Our target was an SCP2 domain-containing protein from Alphaproteobacteria: MTIDTIIPKIEKKMTYASGFHHTVLFDLGEDGFIHIDGTQSPPELTTQEKDAEVTFATSIDTLDAILDGTQDPSLAFLMRRLKVRGDMKLAMKLNAFLES

Our starting design was a minibinder of 90 residues: NPYMEGLERLPHLIESAEELRSYILFALAYVAQLRPKGMYRTARYLARVVRRLKRIHRRMKRDPRLRVHIDVFHNRLTGNYRMIIRVRRQ

The two are predicted to dock like this:
Amino acid sequence: MTIDTIIPKIEKKMTYASGFHHTVLFDLGEDGFIHIDGTQSPPELTTQEKDAEVTFATSIDTLDAILDGTQDPSLAFLMRRLKVRGDMKLAMKLNAFLES
Amino acid sequence: NPYMEGLERLPHLIESAEELRSYILFALAYVAQLRPKGMYRTARYLARVVRRLKRIHRRMKRDPRLRVHIDVFHNRLTGNYRMIIRVRRQ
Repeated sequence: MTIDTIIPKIEKKMTYASGFHHTVLFDLGEDGFIHIDGTQSPPELTTQEKDAEVTFATSIDTLDAILDGTQDPSLAFLMRRLKVRGDMKLAMKLNAFLES
Repeated sequence: NPYMEGLERLPHLIESAEELRSYILFALAYVAQLRPKGMYRTARYLARVVRRLKRIHRRMKRDPRLRVHIDVFHNRLTGNYRMIIRVRRQ
């Protein structure tokens, strides 16, 4: 599985999200990065490592499961399958958005 | 034994009161989702865990040399999990 499989899932969620006005980095380790700049209209998605208000560090398999709704992101954090840096209140809001 | 075949141990080290506070907040967010899904036994268990973590959090604020070790045992086949919490002084 590669980030090319994940990007369409993220783009689909971004299409339905009219209030996403923040920056997020997904750090997928050896599988690379996905950066979302929600401060632009439309939101900008790139595969480069850039600064973000929240960084989610996880495996590509864990992110895929979160996006599919088969892994609760708060449980993933408690089990250390998802690491979070930056604004924790924003991260909790983003977890709810990623599940939707 | 399917329970034993799917069992994973996921160790955590929490090194500060701020880090423990974040863990508690995520635990509360997860617990809030369990009752609407009918997962009452799991919600009750995790509420007890959160109460213990809150007491430990107060101790860590008073003594910043405390470290919290959490072992999460998760059975991937059954979905069950258990948390073992140990407090150690650095």

Let's begin with the site. The target offered a largely hydrophobic, helical surface, including L75, F77, L78, M79, M88 and M92, with charged D72, R80 and R81 in adjoining loops. The binder's first helix laid S22, Y23, F26, A27 and Y30 against it, and its strands contributed E8, L10, H12, H74 and Y81.

Each mutant was built on the best design so far and compared with it, and every swap was in the binder. All structures and outcomes came from computational prediction, with nothing measured.

## Mutant 1: F26→I

With F26→I, the design was predicted to bind far worse. From the binder's first helix, the phenylalanine had rested against target S74, F77 and M92. With isoleucine, the binder could not be placed reliably at all. Perhaps a shorter, branched side chain could not fill the space the flat ring had occupied.

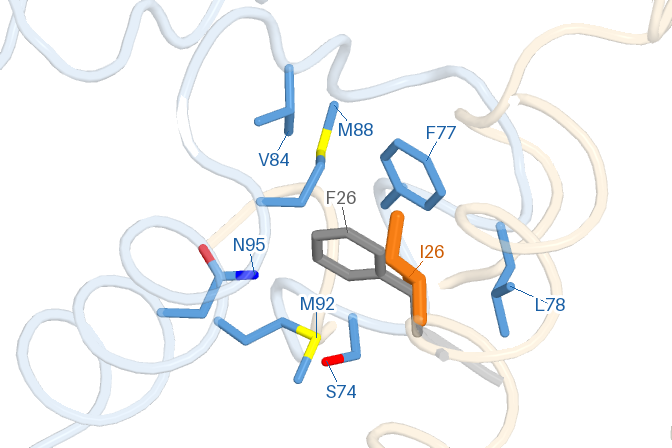
F26→I, overlaid on the earlier pose near target F77 and M92, with the old side chain gray, the new one orange and target residues blue. The close-ups each come from a single predicted structure, whose polar contacts are dashed; the description keeps to bonds found in a majority of the models.

## Mutant 2: E19→H

The swap E19→H gave a poorer predicted binder. Neither side chain at this helix position held a lasting contact with the target, so the contacts offered no explanation. Target R80 lay nearby, though, and removing a negative charge may have cost some longer-range attraction.

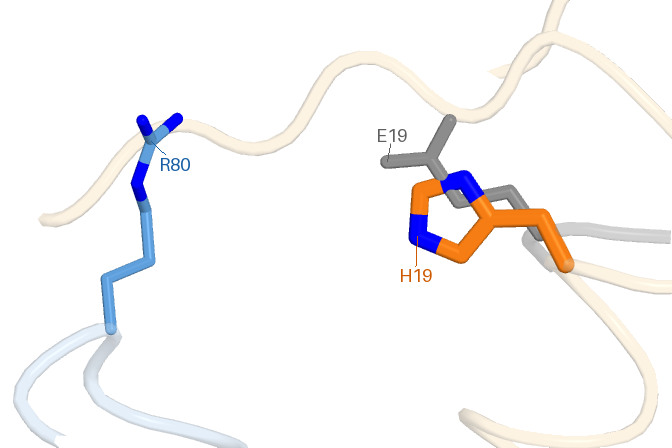
Binder E19→H, shown with target R80.

## Mutant 3: E8→D

Predicted binding stayed about the same with E8→D. Aspartate kept the charge on the first strand but had less reach, and the salt bridge to target R81 disappeared. So did the hydrogen bond from binder Y23 to the backbone of target L78. Apparently neither was essential here. The starting design stayed in place.

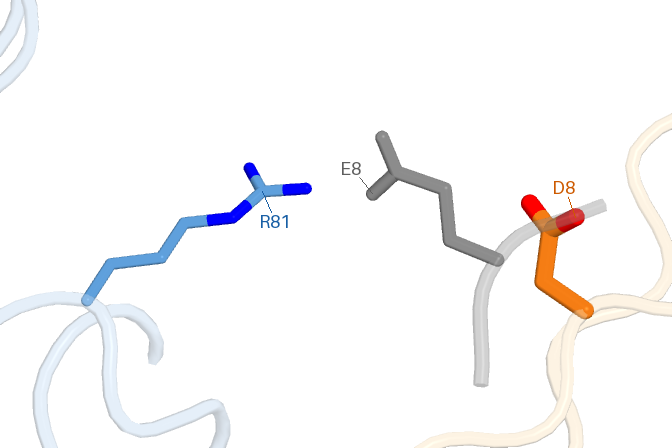
Binder E8→D, shown with target R81.

## Mutant 4: Y23→M

Back on the helix, Y23→M was predicted to bind worse. Tyrosine had done two jobs, leaning on target L78 and hydrogen-bonding to its backbone. Methionine managed only the first. Since mutant 3 had shed that bond without evident cost, the ring's shape may have mattered as well.

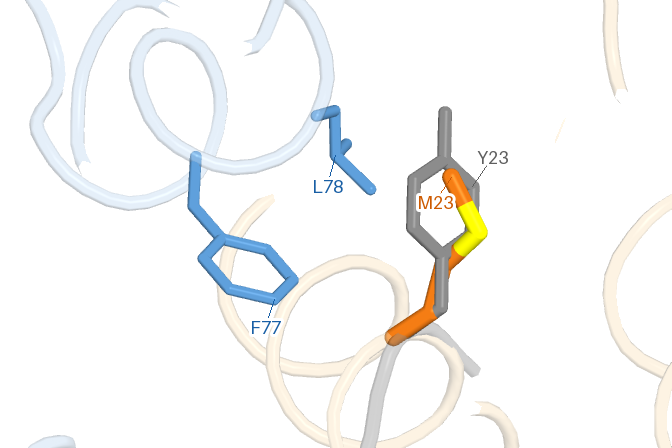
Binder Y23→M beside target F77 and L78.

## Mutant 5: E8→K/E19→M

Together, E8→K/E19→M made a much poorer predicted binder. Binder E8 had paired with target R81, while E19 had lacked a steady partner, and the mutant yielded no trustworthy arrangement to inspect. Removing two acids and adding a lysine near target R80 and R81 plausibly spoiled the charge match, although we cannot divide the blame.

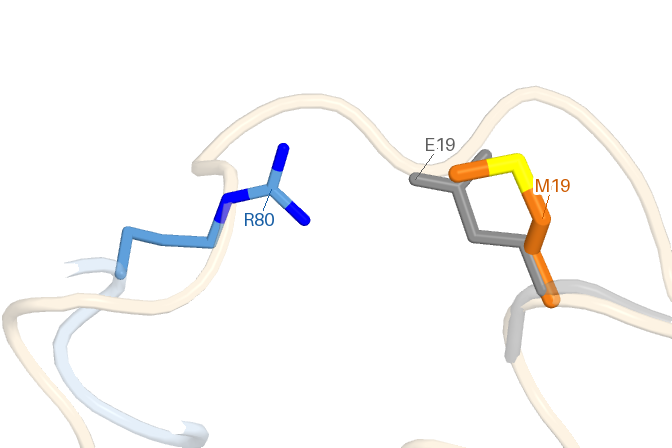
Binder E19→M, overlaid on the earlier pose, with target R80.

## Mutant 6: H12→N/H74→Y

The pair H12→N/H74→Y was predicted to bind worse. On the first strand, asparagine still touched target R80. On the second, tyrosine stayed against target M79 but lacked histidine's hydrogen bond to R81. The binder also shifted, separating its E8, L10 and F26 from target R81, M79 and S74, respectively. Either swap could have caused that movement.

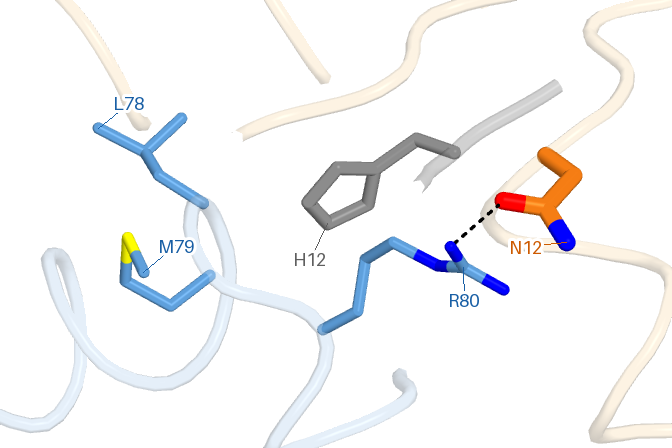
Binder H12→N near target L78, M79 and R80.

## Mutant 7: A27→I/Y81→I

A poorer predicted binder came from A27→I/Y81→I. The helix's alanine had sat against target L78, and the third strand's tyrosine against target L75. Neither isoleucine kept a steady contact, and the binder adopted a different pose. Crowding at 27, loss of the ring at 81, or both could have displaced it.

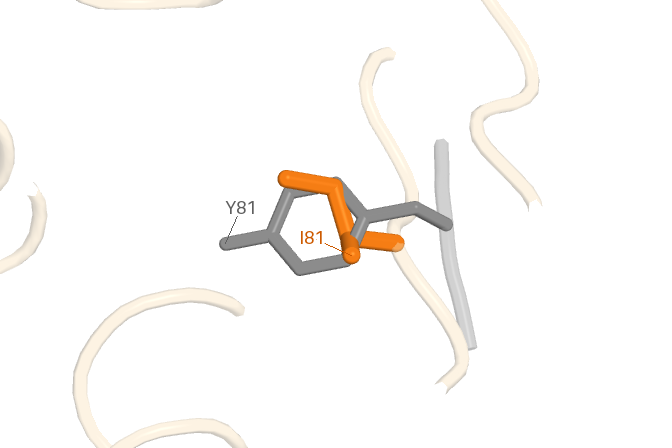
Binder Y81→I, with the old binder overlaid on the new pose.

## Mutant 8: P36→R

With P36→R, the design was predicted to bind better. Neither residue made a persistent target contact in this comparison, so the reason was uncertain. Proline lacks the backbone hydrogen that helices use for hydrogen bonding, and replacing it may have steadied the first helix. Arginine also brought a positive charge near target E99. This became the best design so far.

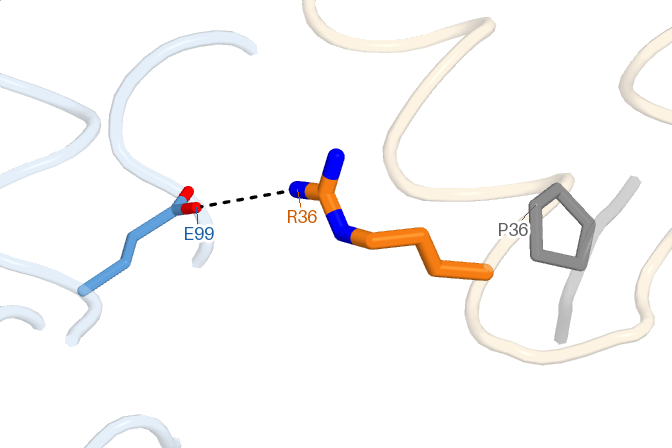
Binder P36→R, shown with target E99.

## Mutant 9: Y30→W

The Y30→W mutant was a poorer predicted binder. Both rings reached from the helix to target D72, L75 and L78, so a change of partners was not the explanation. Tryptophan's larger ring may simply have fitted less comfortably where the hydrophobic surface met a charged loop.

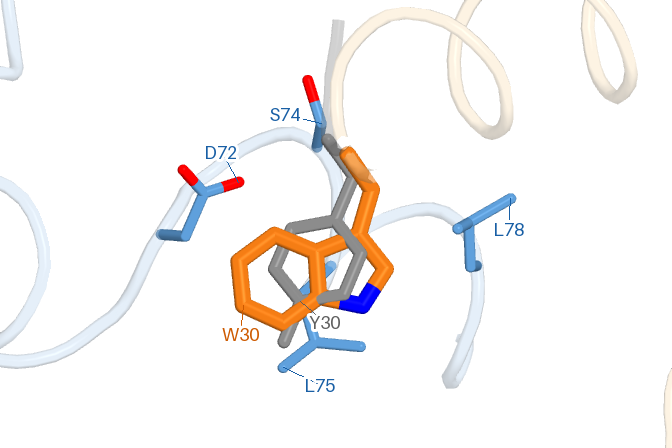
Binder Y30→W among target D72, S74, L75 and L78.

## Mutant 10: S22→A

The swap S22→A produced a better predicted binder. Like serine, alanine lay against target M88, but new contacts appeared along the helix: binder L25 with target M92, binder F26 with target N95, and binder Y30 with target S74. Alanine favors helices and has no hydroxyl to bury against methionine, which probably helped the helix settle. The best design so far now carried A22 and R36.

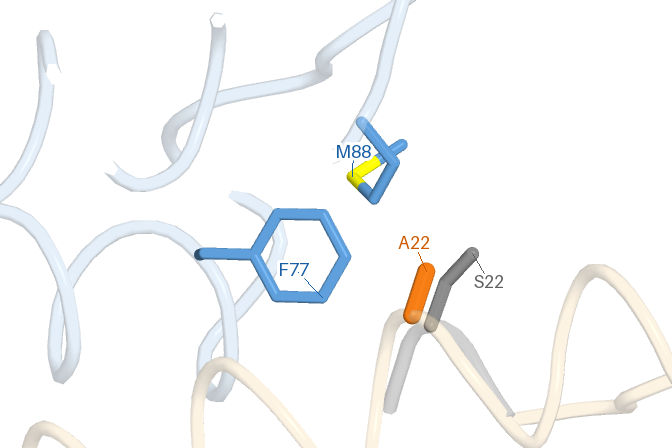
Binder S22→A beside target F77 and M88.

## Mutant 11: L25→M/F26→I

With L25→M/F26→I, the design was predicted to bind much worse. It sat differently on the target, and binder residue 25 moved from target M92 to A96. Isoleucine at 26 retained target S74 and M92 but lost F77, V84 and N95. Mutant 1 made F26→I the likelier culprit, though L25→M was never tested alone.

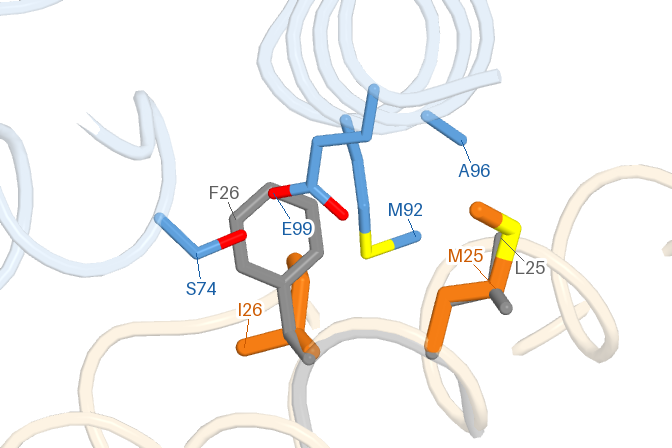
Binder L25→M/F26→I near target S74, M92 and A96, with the old binder overlaid on the new pose.

## Mutant 12: F26→W

What about a larger ring? F26→W was predicted to bind worse. Tryptophan kept phenylalanine's partners and also reached target P73, M88 and A91, while binder L25 came away from target M92. Notice that touching more of the target did not help. The extra bulk may have disturbed the packing next door.

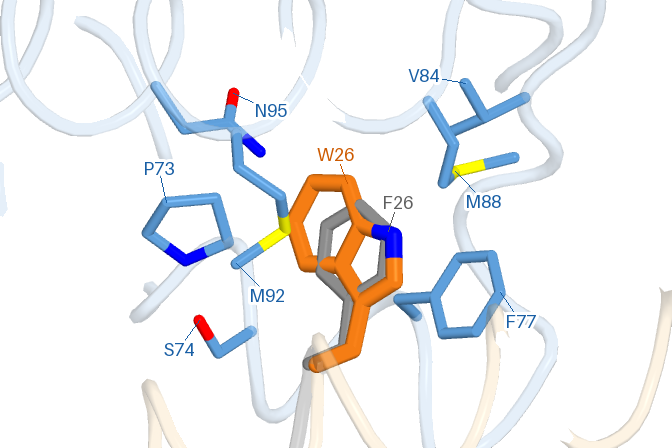
Binder F26→W among target residues including P73, F77, M88 and M92.

## Mutant 13: A27→V

A27→V made a far poorer predicted binder. Valine still met target L78, and binder Q33 even gained a hydrogen bond to target D72, so the contacts did not account for the drop. Valine, like the isoleucine in mutant 7, branches close to the backbone, which may have suited this closely packed helix position badly.

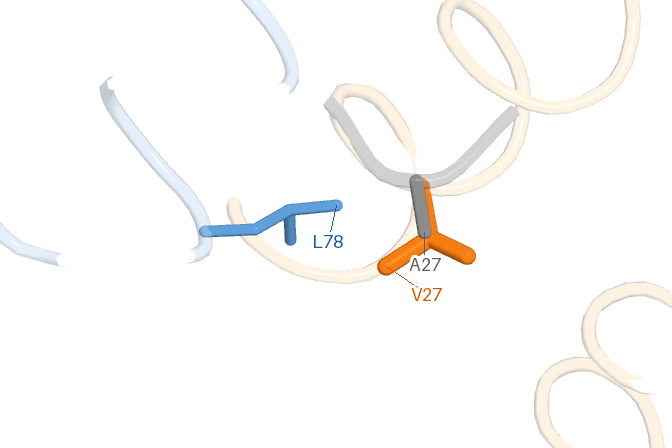
Binder A27→V beside target L78.

## Mutant 14: F26→Y

Adding just a hydroxyl, F26→Y gave a design predicted to bind far worse. Tyrosine hydrogen-bonded to target N95 and traded target V84 for M88, while binder Y23 gained a bond to the backbone of target L78. But binder L25 and Y81 lost their hold on target M92 and L75. A salt bridge from binder R36 to target E99, present in the best design so far, also broke. Accommodating the hydroxyl apparently unsettled the wider interface.

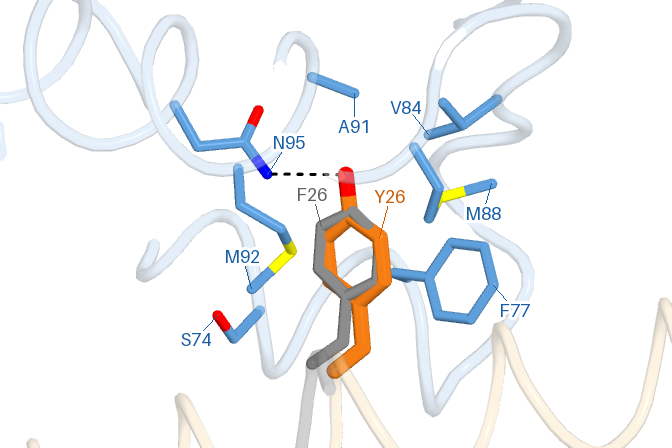
Binder F26→Y among target residues including F77, M88, M92 and N95.

## Mutant 15: L10→Y/F26→H

The combination L10→Y/F26→H was a poorer predicted binder. On the first strand, tyrosine preserved the contact with target M79 and hydrogen-bonded to target R81, which lost its salt bridge with binder E8. Histidine gave up target V84 and N95 and picked up L78, and binder Y30 left target S74. A smaller, more polar ring at 26 was a plausible cause, but neither swap was isolated.

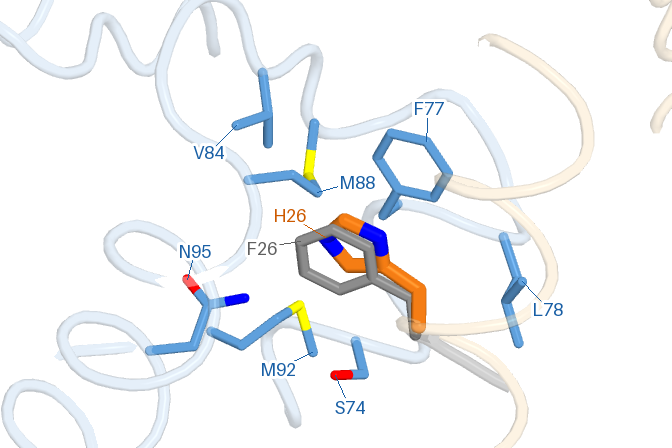
Binder F26→H among target residues including F77, L78, V84 and M92.

## Mutant 16: R21→L

R21→L was predicted to bind about as well as the best design so far. This helix arginine had only grazed target M88, and leucine found no steady partner, suggesting a peripheral position. Elsewhere, binder H12 gained a hydrogen bond to target R80, while binder Y81 slipped off target L75. The swap was not kept.

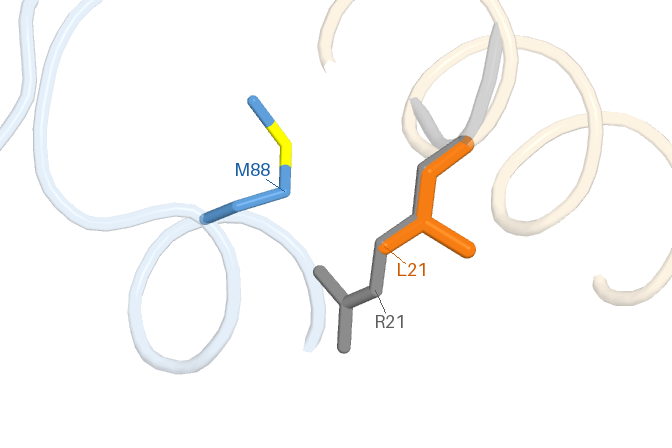
Binder R21→L, shown with target M88.

## Mutant 17: L25→V/Y30→R

A much poorer predicted binder resulted from L25→V/Y30→R. Valine still touched target M92. Arginine lost target S74 but kept D72, L75 and L78, forming a salt bridge with D72. Binder Y23 and Q33 gained hydrogen bonds, and binder H74 reached target L75. These contacts hardly explained the result, though the packing may have suffered from a shorter side chain at 25 or a flexible, charged one at 30.

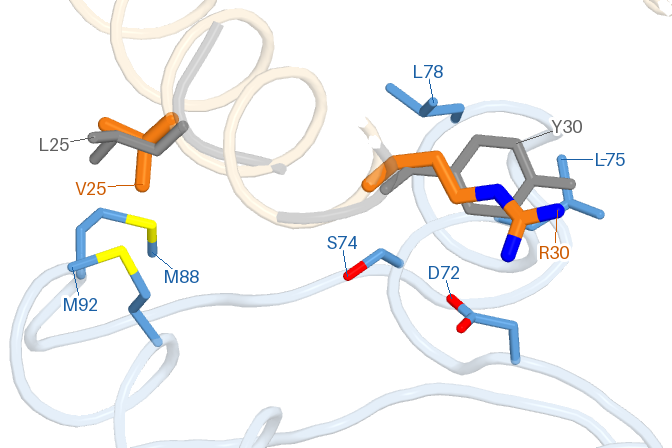
Binder L25→V/Y30→R near target D72, L75, L78 and M92.

## Mutant 18: A22→M/F26→Y

The design carrying A22→M/F26→Y was predicted to bind far worse. Methionine extended beyond target M88 to F77 and V84, while tyrosine again lost target V84 and bonded to N95. Binder Y30 parted from target S74, and binder R36 from target E99. Because F26→Y alone had caused a large drop, we learned little about methionine at 22.

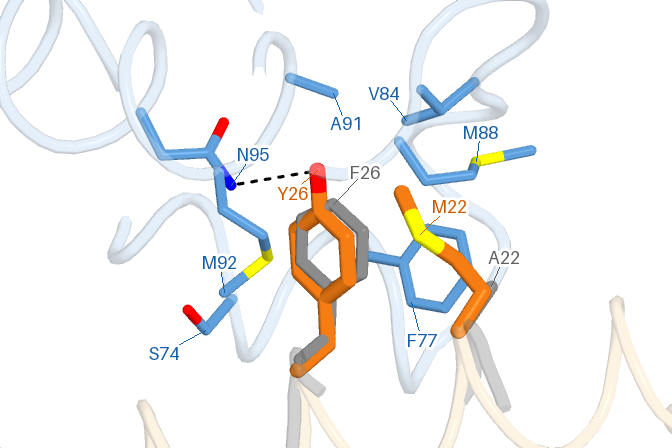
Binder A22→M/F26→Y near target F77, V84, M88 and N95.

## Mutant 19: H12→V/H74→Y

H12→V/H74→Y yielded a better predicted binder, and both swaps were kept. Valine stayed against target R80 but gave up histidine's contact with target M79 and its hydrogen bond to the L78 backbone. Binder Y23 now bonded to that backbone instead. Tyrosine at 74 left target M79 and had no steady partner.

Valine suits strands, and it may also have made room for binder Y23. Recall that H74→Y had fared worse alongside asparagine at 12. That pointed toward position 12, but the backgrounds differed, so the credit belonged to the pair.

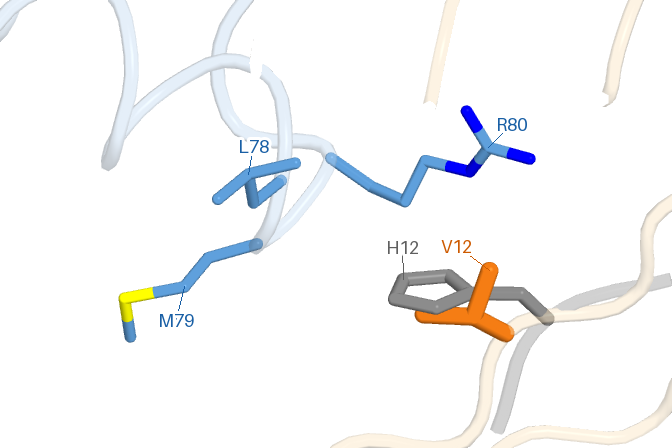
Binder H12→V near target L78, M79 and R80.

## What the target asked for

The best design overall carried H12→V/S22→A/P36→R/H74→Y: NPYMEGLERLPVLIESAEELRAYILFALAYVAQLRRKGMYRTARYLARVVRRLKRIHRRMKRDPRLRVHIDVFYNRLTGNYRMIIRVRRQ

It was predicted to bind far better than the start, with a confidently modelled interface. Around the hydrophobic center, binder E19 and R36 formed salt bridges with target R80 and E99, respectively, and binder L13 made a backbone hydrogen bond to target R80.

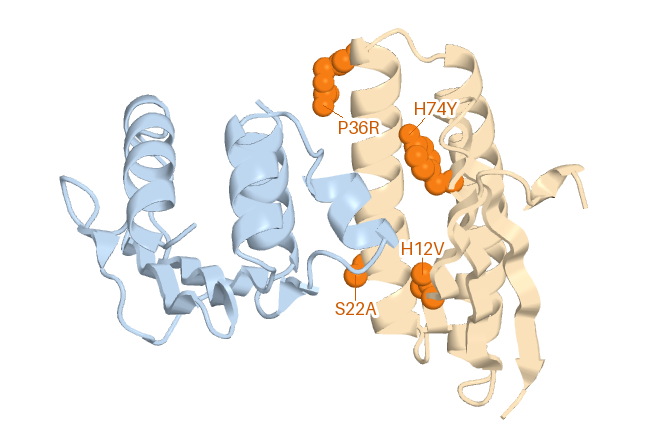
The whole final complex, with the target pale blue, the binder pale orange and side chains that differ from the start as orange spheres.

So what did the predictions favor? Above all, they favored a closely fitting helix with phenylalanine at 26, facing target F77, V84 and M92. Around it, they preferred binder tyrosines at 23 and 30 against target L78, and small alanines at 22 and 27. Leucine at 25 covered target M92, although its replacements were only tested in pairs.

At the edges, the favored binder had glutamate at 19 and arginine at 36, each opposite a complementary charge. Its strands set L10, V12 and Y81 against target M79, R80 and L75, with V12 supported only in combination with binder Y74.

The predictions argued against any of the tested replacements for binder F26, against branching at 27, and against removing negative charge near the target's arginines. They also gave us a reason to be wary of extra contacts: a bigger ring, a new hydrogen bond and a new salt bridge each turned up in a poorer predicted binder.